Nanobody mutants against a Legionella winged helix-turn-helix protein

The target was a winged helix-turn-helix domain-containing protein from Legionella, possibly a single domain of it: MKKKNSPDSLGNPPKNSQGYSNLKPNQRARILKAFKINPRLSTFTLRKMGIVSPAPRIGELREFHEIDTEWTDEADENGVMHHIALYVYYGKKSDLEGN

The starting nanobody, numbered sequentially along the chain, was: EVQLLESGGGLVQPGGSLRLSCAASGRTSGLRSMAWFRQAPGKERELVSEIVRPGAIAYADSVKGRFTISRDNSKNTLYLQMNSLKPEDTAVYYCNAREFIGGTLVDYWGQGTLVTVSS

All structures and binding outcomes described here were predicted by a model, not measured.

The first mutant carried E50Q, in CDR2, and was expected to bind more tightly than the starting design. With Glu50 the model had found no convincing way to dock the binder, whereas Gln50 hydrogen-bonded to the target's Arg40 and Tyr90. A neutral amide can both donate and accept hydrogen bonds, which may have suited this pair. The mutant became the template, the best design so far and the basis for further replacements.

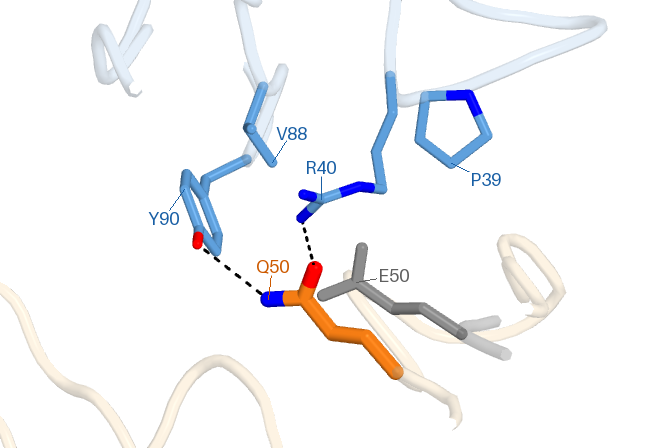
E50Q near target Pro39, Arg40, Val88 and Tyr90, with the old side chain gray, the new one orange and target residues blue. Here and below, any dashes link polar atoms that lie close in one sampled model; the description keeps to bonds found in a majority of the models.

The predicted affinity conferred by S33W, in CDR1, trailed far behind that of the template. Ser33 had rested against the target's Tyr90, and with tryptophan the binder had no reliable placement. The large indole probably did not fit where a serine had. Ser33 was kept.

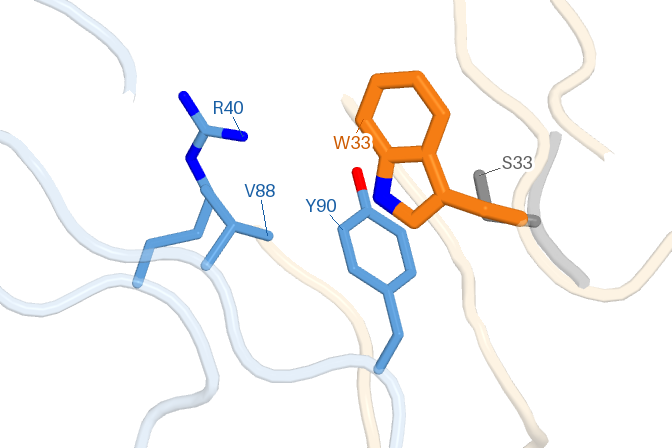
S33W laid onto the template's pose, with target Arg40, Val88 and Tyr90.

Incorporating R98M, in CDR3, was predicted to reduce affinity sharply. Arg98 had formed a salt bridge with the target's Glu70 and a hydrogen bond with its Tyr90, despite lying near the like-charged target Arg40. Methionine has length but no charge or hydrogen-bond donor, which may explain why no dependable complex emerged. The template was unchanged.

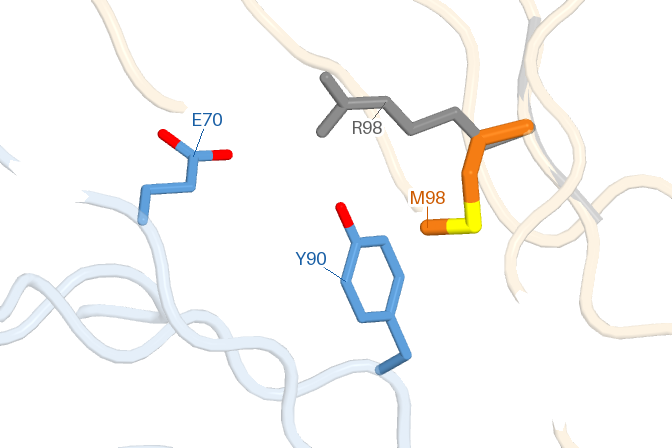
R98M laid onto the template's pose, with target Glu70 and Tyr90.

With A58D present in CDR2, the binder's modelled hold loosened greatly. Ala58 had packed against the target's Arg40, so an acid might have seemed a natural partner, yet the mutant could not be docked with confidence. A close-fitting methyl group may have left no room for a carboxylate and the water around it. Alanine stayed.

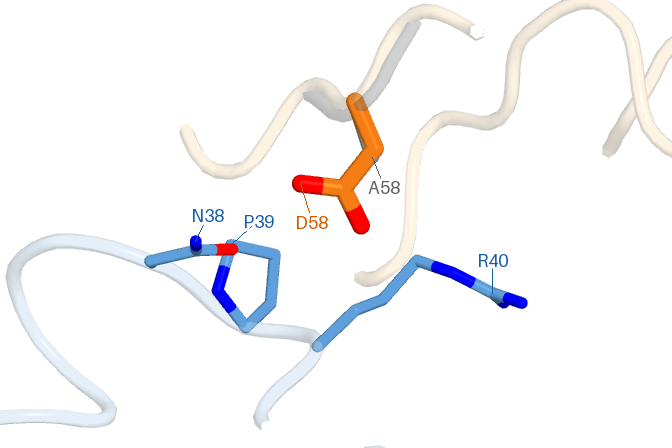
A58D laid onto the template's pose, with target Asn38, Pro39 and Arg40.

Under R32L, in CDR1, computed affinity went down steeply. Arg32 had lain against Leu96 in the target's C-terminal loop. Leucine against leucine sounds favorable, but the binding mode became uncertain, suggesting that arginine's reach or charge mattered more than added hydrophobicity. The replacement was dropped.

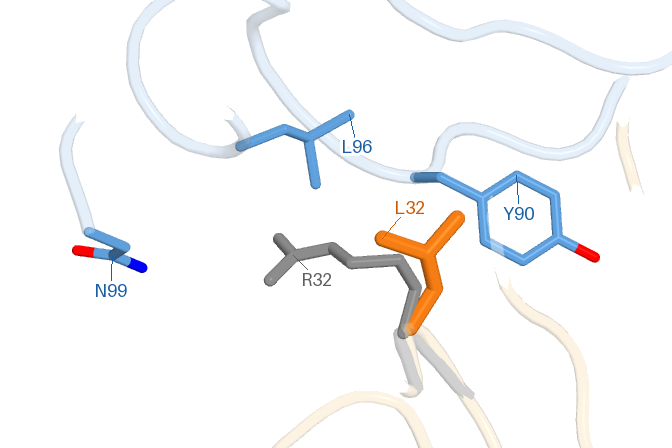
R32L laid onto the template's pose, with target Tyr90, Leu96 and Asn99.

What happened with F100M, in CDR3, was that predicted binding went up greatly. Phe100 had packed on the target's Glu66 and Tyr90, while Met100 kept only Glu66. The binder's Arg32 now packed on both of those residues, and its Gln50 on target Arg40. In exchange, binder Val52 left target Val88, and binder Arg53 lost its hydrogen bonds to the backbone of target Phe35 and Tyr89. Exchanging a rigid ring for a flexible chain may have let the neighbors settle more favorably. This mutant became the template.

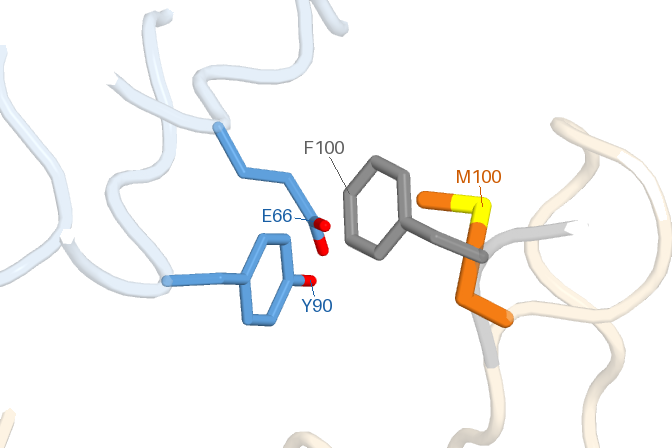
F100M with target Glu66 and Tyr90.

The G30S mutant, altered in CDR1, was expected to bind about as tightly as the template. Glycine and serine alike only grazed the target's terminal Asn99, so this position apparently contributed little. Gly30 was retained.

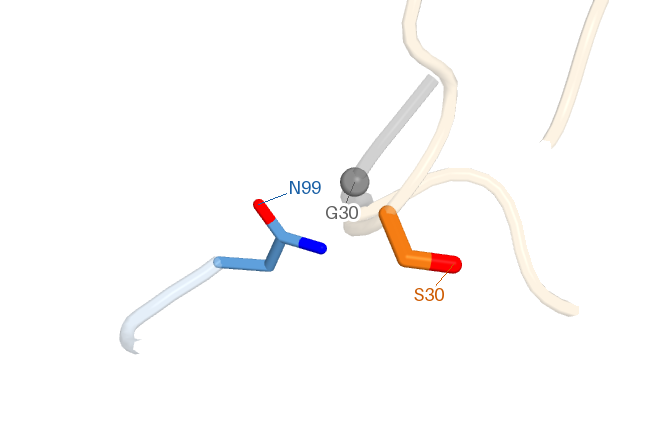
G30S with target Asn99.

The computed affinity conferred by Q50E, which restored the original CDR2 residue, fell far short of the template's. Gln50 had both hydrogen-bonded to and packed on the target's Arg40, and with glutamate the docking again became unreliable. The contacts did not explain this, since glutamate can pair with arginine. One possibility was that partly burying its charge cost more than such a pairing returned. Gln50 stayed.

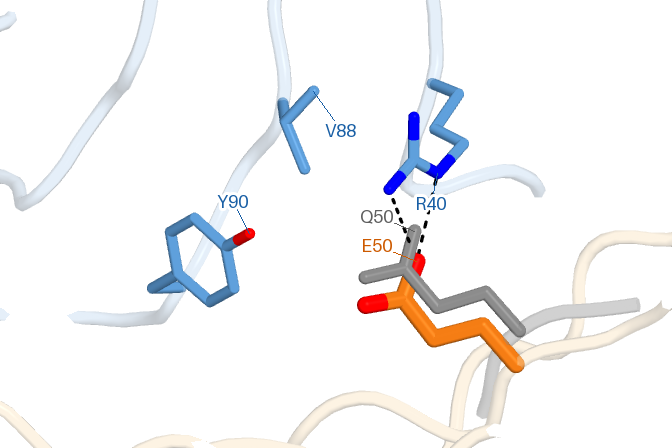
Q50E with target Arg40, Val88 and Tyr90.

Incorporating R32W, in CDR1, greatly reduced predicted affinity. In this template Arg32 packed on the target's Glu66, Tyr90 and Leu96 and formed a salt bridge with Glu66. Tryptophan offered ample packing surface but no positive charge and a very different shape, and either could have been why no credible complex formed. It was not adopted.

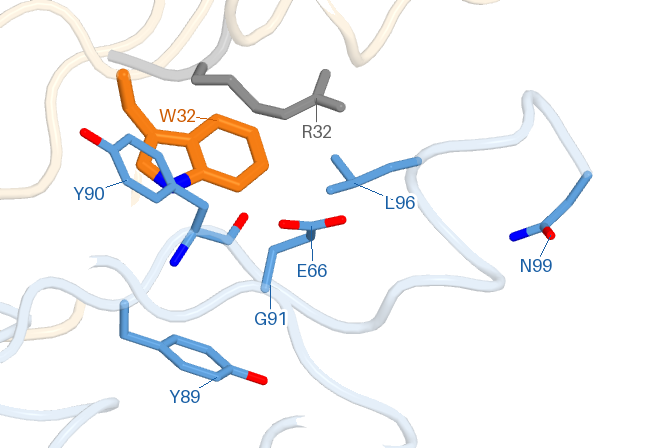
R32W with target Glu66, Tyr90, Leu96 and neighboring residues.

When A58E was present in CDR2, the predicted hold loosened markedly. Ala58 had been tucked against the target's Pro39 and Arg40, and glutamate, like aspartate, left the binder without a settled position. Extra reach did not rescue an acid here. The site seemed to prefer something small and neutral, although these mutants could not separate size from charge. Ala58 remained.

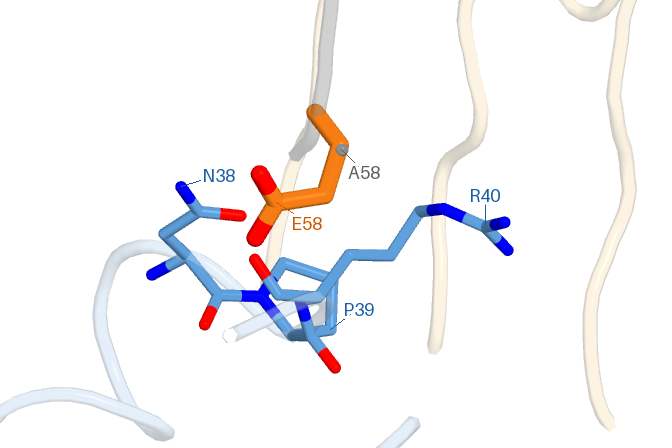
A58E laid onto the template's pose, with target Asn38, Pro39 and Arg40.

Under R98K, in CDR3, modelled affinity held roughly steady. Lys98 only brushed the target's Glu70 and Tyr90, giving up arginine's salt bridge and hydrogen bond, but it also no longer sat close to target Arg40. Set beside the methionine result, this suggested that a positive charge mattered more than those exact bonds. With no clear gain, the template kept Arg98.

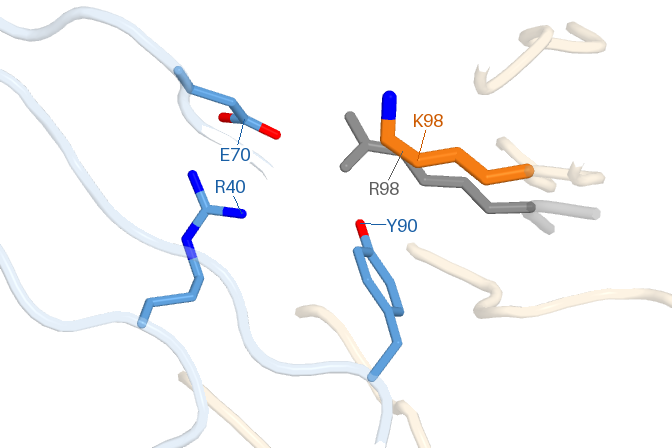
R98K with target Arg40, Glu70 and Tyr90.

With R32Y, in CDR1, predicted binding went down a long way. Tyrosine can pack and donate a hydrogen bond, but it could not reproduce Arg32's salt bridge to the target's Glu66, and the model found no trustworthy arrangement. Leucine, tryptophan and tyrosine had now all fared poorly, pointing to a need for a long, flexible, positive side chain. Arginine was kept.

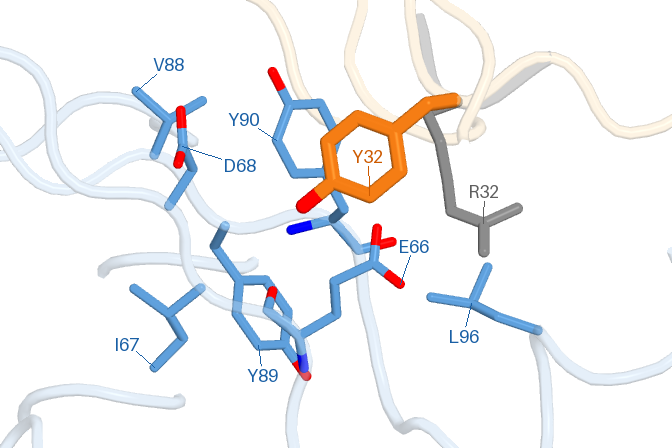
R32Y laid onto the template's pose, with target Glu66, Tyr90, Leu96 and neighboring residues.

The G30Y+I57F mutant, altered in CDR1 and CDR2, was expected to bind far more weakly than the template. Tyr30 packed on the target's Gly98 and Asn99, where glycine had barely reached. Ile57 had made a backbone-to-backbone hydrogen bond with Ile37 in a target helix, but Phe57 only skimmed target Ile37, Asn38 and Pro39. The binder's Gln50 also stopped packing on target Arg40. The lost backbone bond was a plausible cause, though this mutant alone could not assign blame. Neither replacement was kept.

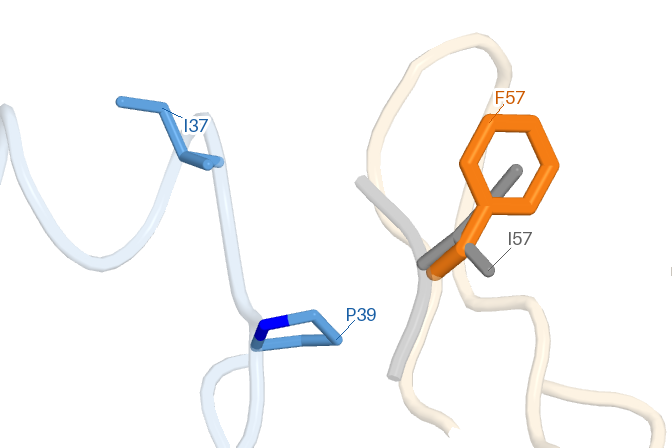
I57F with target Ile37 and Pro39.

The predicted affinity conferred by S29P+P54I, in CDR1 and CDR2 respectively, exceeded that of the template. Neither original residue had made lasting contact with the target. Pro29 just reached its Asn99, while Ile54 packed on its strand residues Tyr89 and Gly91. The binder's Ala56 also gained packing on target Pro39, though Gln50 lost its packing on target Arg40. Isoleucine added nonpolar contact and proline may have stiffened CDR1, but their shares could not be separated. Both entered the template.

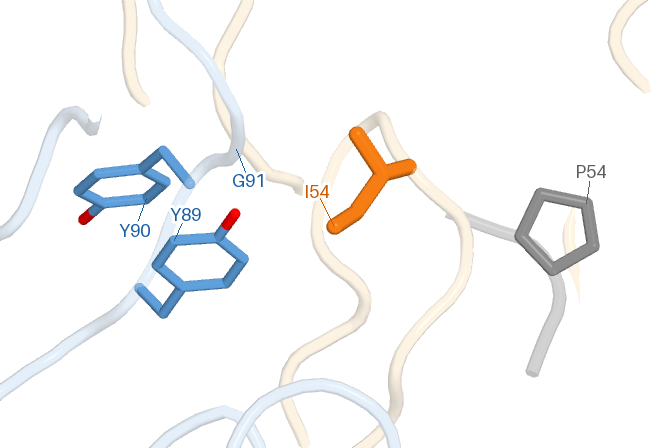
P54I with target Tyr89, Tyr90 and Gly91, the old binder laid onto the new pose.

Incorporating R53V, in CDR2, was predicted to boost affinity. Arg53 had only grazed the target's Leu96, and Val53 lightly touched Leu96 and Tyr90, so direct contacts explained little. Elsewhere, binder Arg32 gained a hydrogen bond to the backbone of target Glu97, and binder Arg98 no longer lay close to target Arg40, although Ile54 lost its packing on target Gly91. Removing a long side chain with no charged partner may have allowed a better overall fit. This mutant became the template.

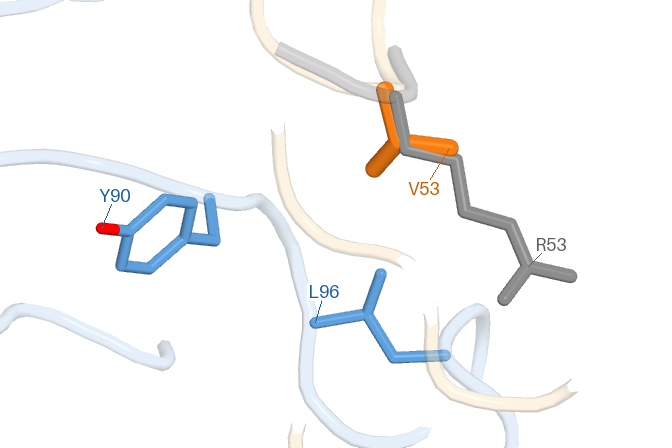
R53V with target Tyr90 and Leu96.

With G30Y alone present in CDR1, the binder's computed hold stayed about the same. Tyr30 packed on the target's Glu97 and Gly98, which glycine had scarcely touched, but extra contact with this possibly mobile tail brought no evident benefit. The result pointed to I57F as the likelier liability in G30Y+I57F, although the template had changed in between. Gly30 was retained.

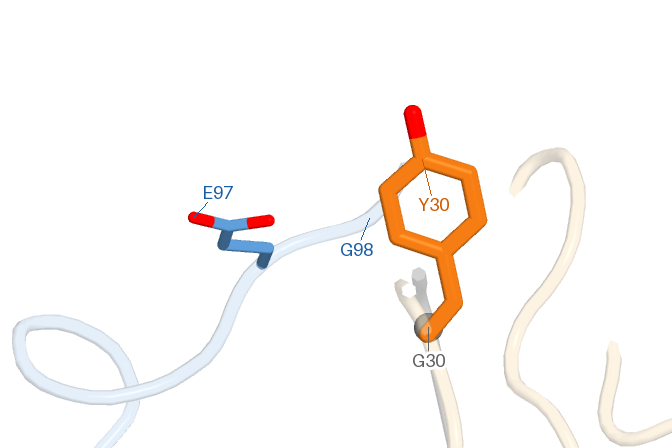
G30Y with target Glu97 and Gly98.

The best design overall carried S29P+E50Q+R53V+P54I+F100M. It had a confidently modelled interface and was predicted to bind far better than the starting nanobody.

Its sequence was: EVQLLESGGGLVQPGGSLRLSCAASGRTPGLRSMAWFRQAPGKERELVSQIVVIGAIAYADSVKGRFTISRDNSKNTLYLQMNSLKPEDTAVYYCNAREMIGGTLVDYWGQGTLVTVSS

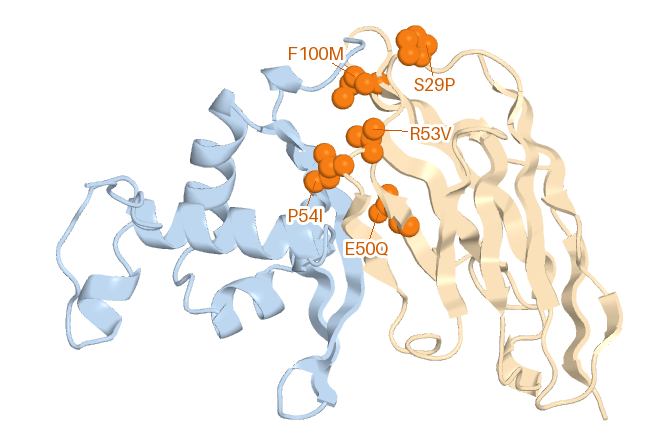
The whole final complex, with the target pale blue, the binder pale orange and side chains that differ from the start as orange spheres.

Taken together, the predictions favored a binder that surrounded the target's Tyr90 and met the nearby acids with positive charge. Binder position 32 called for arginine, which paired with target Glu66, packed on Tyr90 and Leu96 and bonded to the Glu97 backbone. Position 98, facing target Glu70 and Tyr90, accepted arginine or lysine. Around the target's Pro39 and Arg40, neutral residues were preferred: Gln50 for hydrogen bonding and small Ala58 for close packing.

Nonpolar binder residues supplied much of the rest. Met100 lay on target Glu66, Ile54 on Tyr89, and Val53 did better than arginine beside it. Binder Leu47, Val52, Ala56 and Leu105 added packing, and Gly103 made a backbone hydrogen bond with target Asn99, though none of these five was varied. Position 30 tolerated glycine, serine or tyrosine. The predictions argued against acids at binder positions 50 and 58 despite the neighboring target Arg40, uncharged substitutes at 32 and 98, a bulky ring at 33, phenylalanine at 100 and, less certainly, phenylalanine at 57.